# Designing a minibinder against HicB from Parabacteroides

The site on the pilus assembly protein HicB from Parabacteroides poses a mixed chemical problem. A loop rich in glycine and cysteine offers backbone hydrogen bonds, while acidic side chains, tyrosines and a partly nonpolar helix lie around it. The binder, a 74-residue miniprotein, has to satisfy these polar groups while covering the nonpolar surface between them.

Target sequence: MEIIAIIEKNENNYYQISSDDELQGCCFGGYGYSVAEAKEDFYKSIQEAKEIITERGDEIPKEAEDIKVSFRYDIPALFNYFDWINVSQFAKRAGVNESKMRQYKAGLAYASETTTKKILKTLQDLSKELQTATL

Starting binder: MLAERILAELQRMRDEADAVRLIIYDEEGNAVILRAPLESESIAEDGAERASNMVARKLGKDKDYTIKLIPLDQ

All structures and effects on binding described here come from computer prediction, and none has been measured.

## The second strand and its surroundings

The first variant combines I33A and D46R. The binder's Ile33, in the second strand, pairs its backbone with target Cys27 and Gly29 and packs against target Glu48, Ala49 and Ile52. Its Asp46, in the second helix, hydrogen-bonds to target Asn10 and Tyr14. The predicted loss against the starting design is large, and no reliable binding pose emerges. Removing nonpolar bulk and reversing a charge could each be responsible.

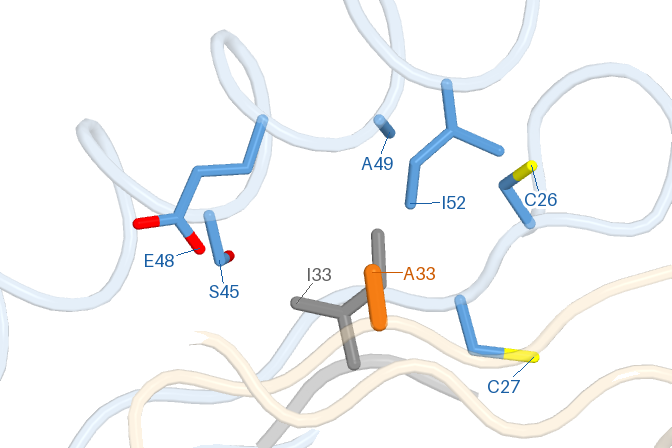
The I33A change near target Cys27, Glu48, Ala49 and Ile52, with the old side chain in gray, the new one in orange and target residues in blue. Here and below, any dashes link polar atoms that lie close in one sampled model; the discussion ignores those that don't recur across predictions.

E39D shortens a binder loop residue that hydrogen-bonds to target Tyr33. The change is predicted to be harmless but no improvement, so it is not kept. Aspartate makes the same bond, suggesting that a carboxylate can reach this tyrosine at either length.

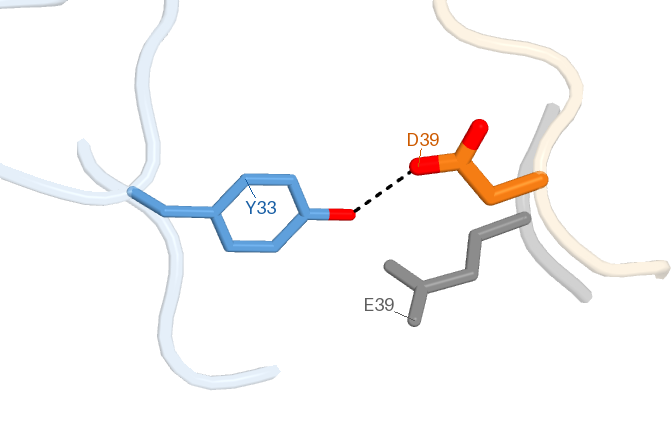
The E39D change beside target Tyr33.

A19Y and N30D come together. The binder's Ala19, in the first strand, rests on target Tyr31, and its Asn30, in the second, lies against target Gly25. The pair scores below the starting design, and the complex cannot be modelled with confidence. A bulky ring may crowd target Tyr31, or an added negative charge may suit this acidic target poorly.

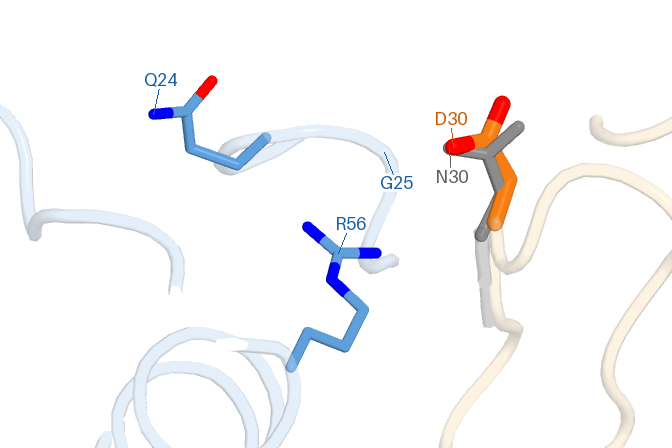
The N30D change with target Gln24, Gly25 and Arg56.

The next variant carries R35K and K58H. In the second strand, the binder's Arg35 packs on target Tyr31 and forms a salt bridge with target Asp41, but sits near the like charge of target Lys44. In the second helix, its Lys58 touches target Asp20 and Cys27 and hydrogen-bonds to the Asp20 backbone. The modelled interaction gets stronger, and this variant becomes the running best.

Lys35 keeps the packing, while both the salt bridge and the close approach to target Lys44 disappear. His58 still touches target Asp20 and Cys27, and now hydrogen-bonds to Glu22 and the Ser19 backbone. The binder's second strand also packs more extensively. Relieved repulsion and a better fit of the histidine ring are both plausible reasons, and the variant does not separate them.

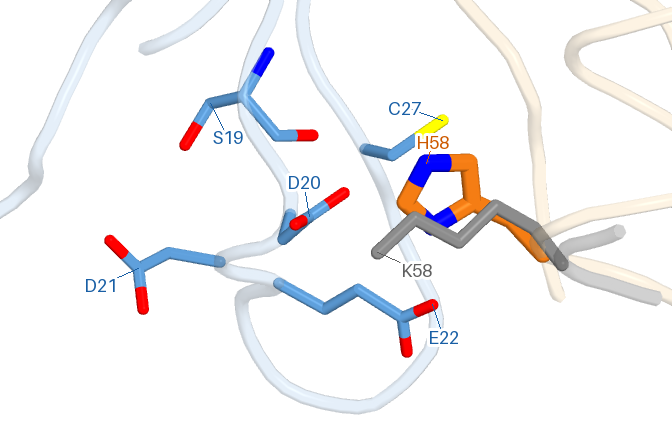
The K58H change among target Ser19, Asp20, Glu22 and Cys27.

## The contacts with target Tyr14 and Cys27

I43Q replaces an isoleucine in the binder's second helix that packs against target Asn12 and Tyr14. The predicted effect is neutral, and the running best stands. Glutamine gives up target Tyr14 but hydrogen-bonds to target Tyr33, against which the binder's Glu39 no longer packs. The exchange appears roughly even.

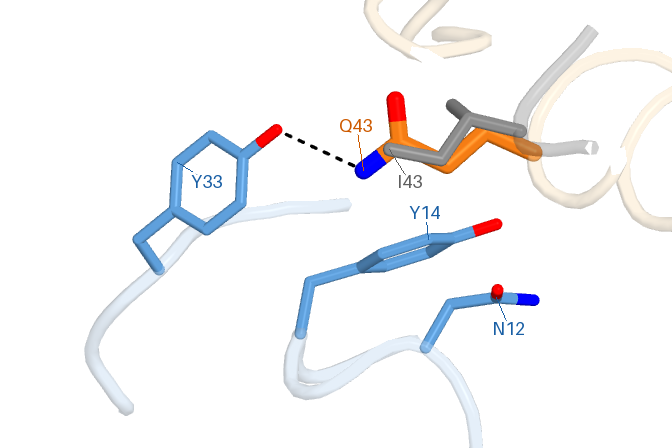
The I43Q change near target Asn12, Tyr14 and Tyr33.

V32S alters the binder's second strand where valine presses on target Cys27. The predicted gain is large, and Ser32 is carried forward. Serine only grazes the cysteine, and the binder's Ala31 loses a backbone bond to target Gly25. However, the binder's Leu34 now packs on target Gly29, and its Arg50 bonds to the backbone of target Ile17 and Gly30. A smaller side chain probably lets the two proteins settle together more closely.

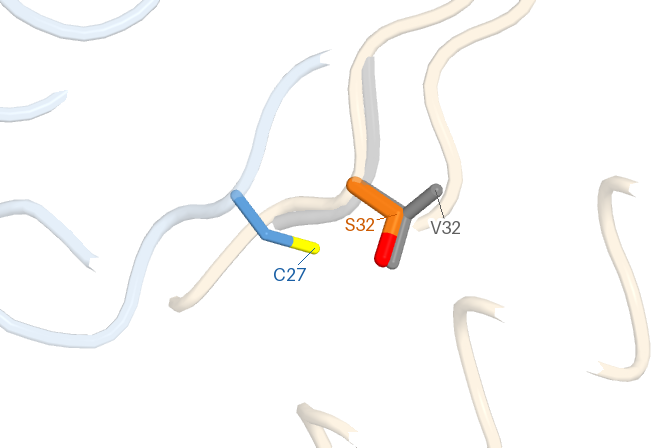
The V32S change next to target Cys27.

## The second helix

N53R and K63A change a helix residue and a loop residue of the binder, neither in lasting contact with the target. Together they are predicted to be harmful and are dropped. The new residues make no steady contact either. The binder's Leu34 comes away from target Gly29, but the contacts offer little explanation beyond that.

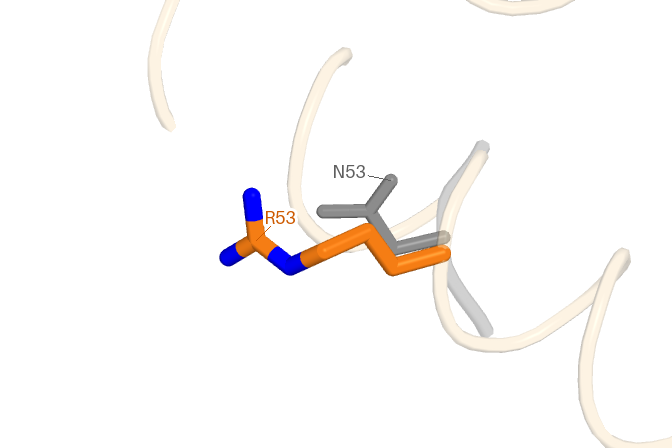
The N53R change, with no target residue close enough to be drawn.

D46T removes the binder carboxylate that hydrogen-bonds to target Asn10 and Tyr14. The modelled interaction gets weaker than in the running best. Threonine bonds to target Asn12 instead, and its single hydroxyl is probably a poor substitute for a group that can accept hydrogen bonds from both original partners.

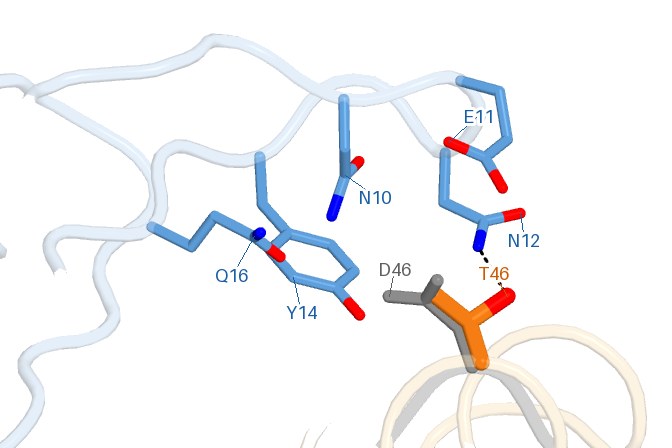
The D46T change near target Asn10, Asn12 and Tyr14.

Another variant pairs I43Q with R50F. The binder's Ile43 lies on target Asn12 and Tyr14, while its Arg50 packs on target Gln16 and bonds to the backbone of Ile17 and Gly30. The result is a predicted loss. Gln43 reaches target Tyr33 again, and Phe50 packs on target Gln16 and Ser18 but cannot make arginine's hydrogen bonds. Since I43Q alone was neutral earlier, phenylalanine is the likelier cause.

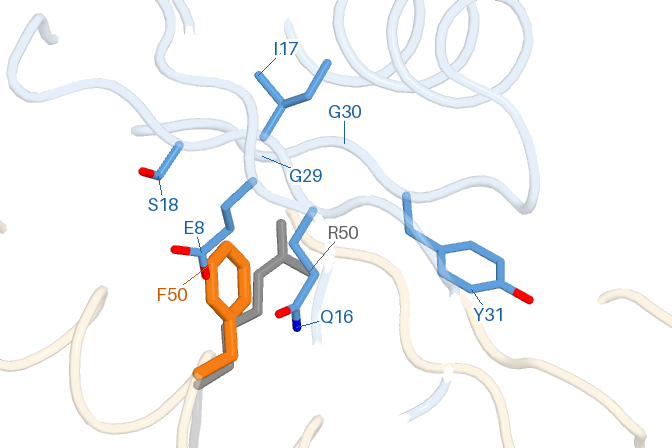
The R50F change with target Gln16, Ile17, Ser18 and Gly30.

S52A removes a hydroxyl from a binder helix position with no steady target contact. It scores below the running best. Alanine does not engage the target either, but the binder's Arg50 trades its backbone bonds for one to target Gln16, and Leu34 loses its packing. The effect is presumably indirect, perhaps through the seating of the helix.

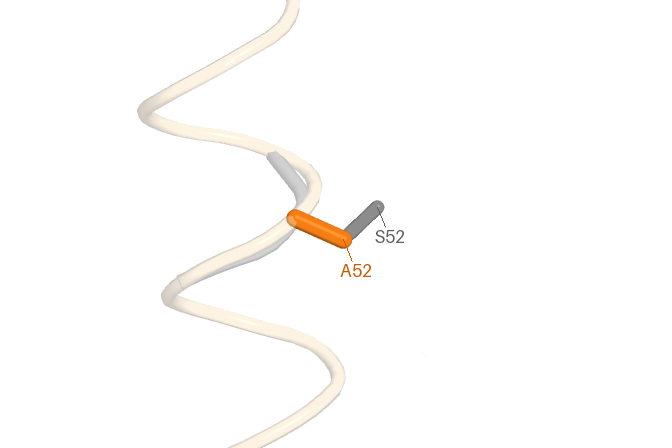
The S52A change, with no target residue near enough to show.

## Around target Ile52, Tyr33 and Tyr14

A31K lengthens a binder strand residue that pairs its backbone with target Cys27 and packs against target Ile52. The predicted effect is strongly negative, with no dependable pose. A long, charged side chain probably cannot fit where a methyl group meets the nonpolar part of the target helix.

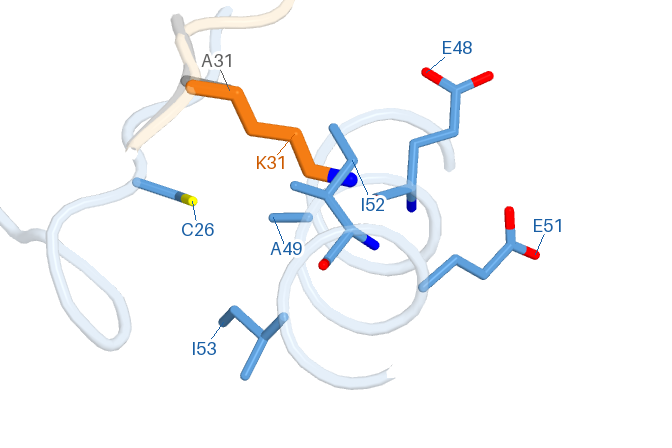
The A31K change, laid onto the earlier design's pose, near target Cys26, Ala49, Ile52 and Ile53.

E39R reverses the charge of the binder loop residue that packs against and hydrogen-bonds to target Tyr33. The modelled interaction gets much weaker. Arginine keeps both contacts, so they do not account for the result, although the binder's Leu34 and Arg50 each lose a contact elsewhere. Given that aspartate was tolerated, negative charge may matter here.

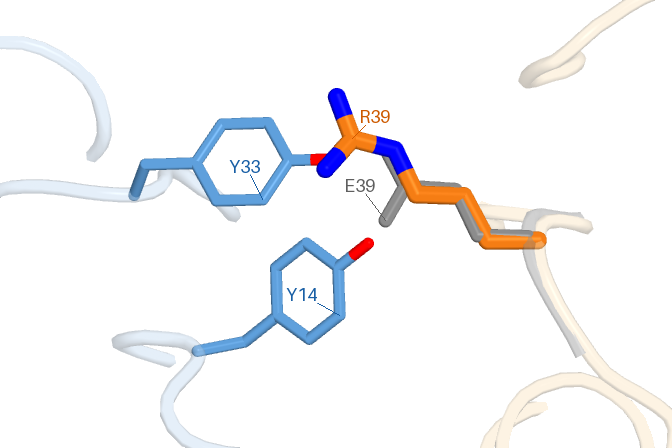
The E39R change beside target Tyr14 and Tyr33.

D46T returns with G47S. The binder's Asp46 bonds to target Asn10 and Tyr14, and the neighboring Gly47 only brushes that tyrosine. The pair is predicted to be harmful. Thr46 again switches to target Asn12, and Ser47 adds no substantial contact. Losing the aspartate seems sufficient explanation, as D46T alone also gave a predicted loss.

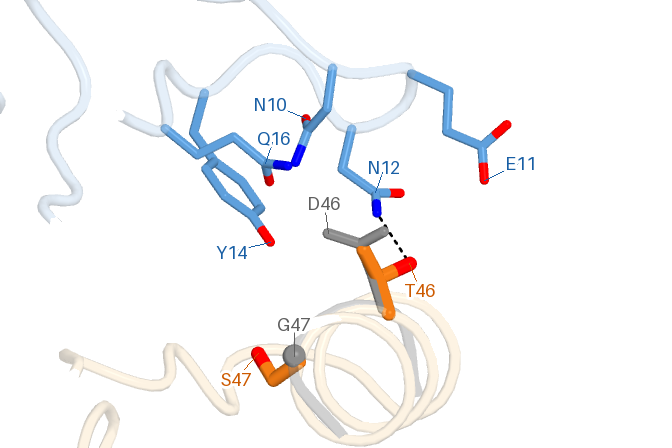
The D46T and G47S changes near target Asn10, Asn12 and Tyr14.

S32A is tried with I43Q. The binder's Ser32 makes only glancing contact with target Cys27, and its Ile43 packs on target Asn12 and Tyr14. The variant scores above the running best and replaces it, with both changes carried forward.

Ala32 stays nearly clear of the cysteine, while Gln43 trades packing for a hydrogen bond to target Tyr33. Alanine may suit this tight spot by being small without a hydroxyl to satisfy, but neither change is tested alone in this background. The contact between the binder's Leu34 and target Gly29 disappears here too, so its loss is a doubtful explanation for earlier outcomes.

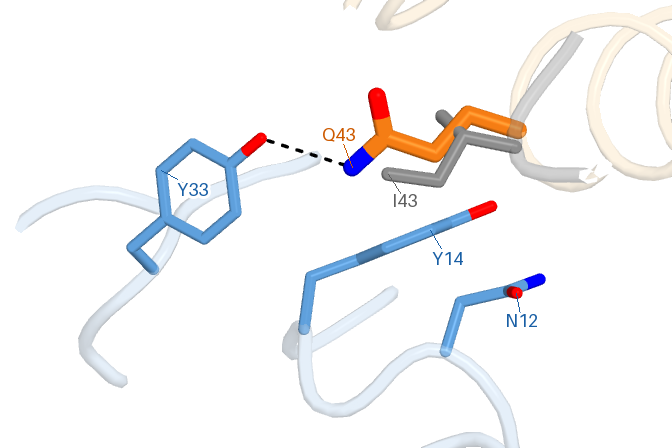
The I43Q change with target Asn12, Tyr14 and Tyr33.

## The strand pairing and the adjoining loop

A31W and R50T change the binder alanine that meets target Cys27 and Ile52 and the arginine that packs on target Gln16. A large predicted loss follows, and no trustworthy pose is found. Tryptophan probably overfills the space, as lysine seemed to, though the threonine may contribute.

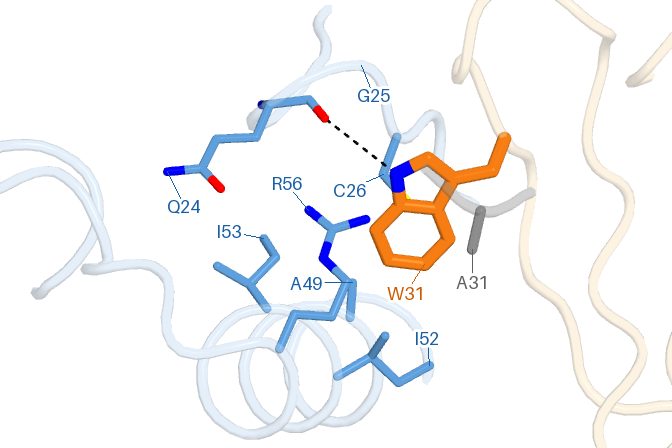
The A31W change near target Gly25, Cys26, Ala49, Ile52 and Arg56.

A32W puts a large ring where the binder's alanine scarcely reaches target Cys27. It scores far below the running best. Tryptophan does pack on the cysteine, and a few contacts appear elsewhere. However, the binder's His58 loses its bonds to target Ser19 and Glu22, and its Asn30 loses one to target Arg56. The ring likely wedges this end of the interface out of position, consistent with the advantage of serine over valine.

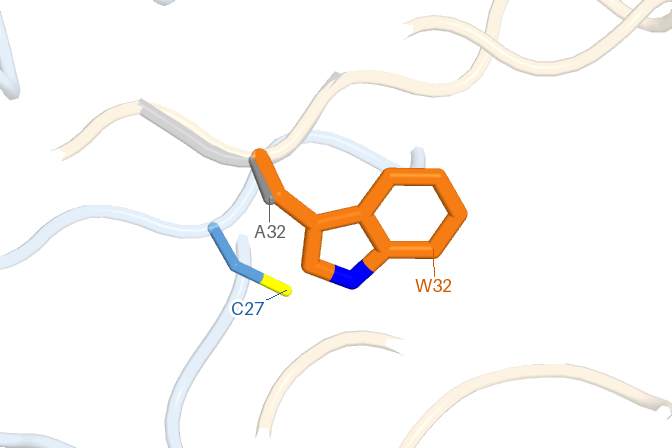
The A32W change beside target Cys27.

E39I makes the binder's loop partner for target Tyr33 nonpolar. The predicted effect is negative, and the change is not kept. Isoleucine cannot form the hydrogen bond and hardly touches the tyrosine, while the binder's Ile23 loses contact with target Ile52. This again suggests a preference for a carboxylate at position 39.

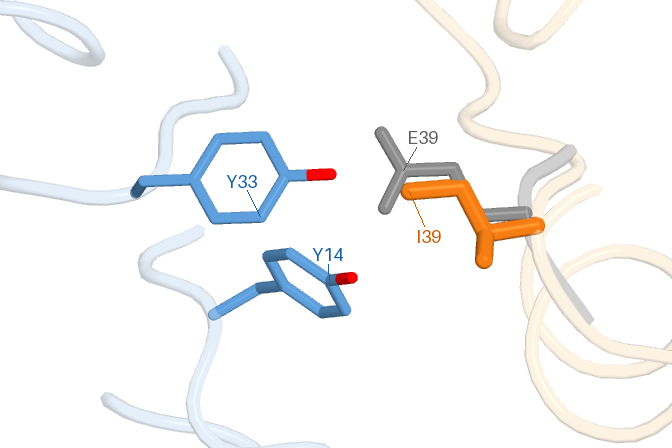
The E39I change near target Tyr14 and Tyr33.

## The resulting interface

The best design overall carries V32A, R35K, I43Q and K58H relative to the start. It scores far above the starting design, and its predicted interface is confident.

Final binder: MLAERILAELQRMRDEADAVRLIIYDEEGNAAILKAPLESESQAEDGAERASNMVARHLGKDKDYTIKLIPLDQ

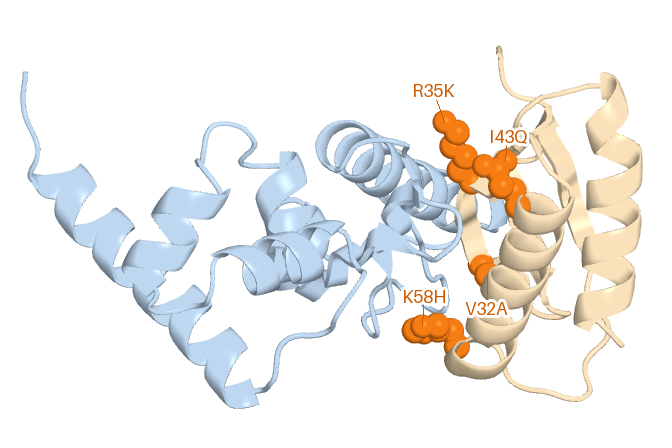
The whole final complex, with the target in pale blue, the binder in pale orange and side chains that differ from the start as orange spheres.

The predictions favor a binder strand that pairs with target Cys27 and Gly29 through the backbone of positions 31 and 33. Binder positions 31 and 32 do best when small, with alanine at 31 and alanine or serine at 32. Ile33 supplies nonpolar packing against the target helix, joined at target Ile52 by the binder's Ile23 and Tyr25, though none of these three is tested alone.

Around this core, the predictions favor aspartate at binder position 46 for target Asn10 and Tyr14, and an acidic residue at 39 for target Tyr33, which Gln43 can also reach. Lys35 and His58 are supported as a pair, and Arg50 appears worth keeping. The binder's Arg21 and Arg57 retain untested salt bridges, the first to target Asp41 and Glu48 and the second to Asp20.

The models argue against bulk at binder positions 31 and 32, arginine or isoleucine at 39, and threonine at 46. Even positions without steady target contact, such as Ser52, cannot be assumed free to change.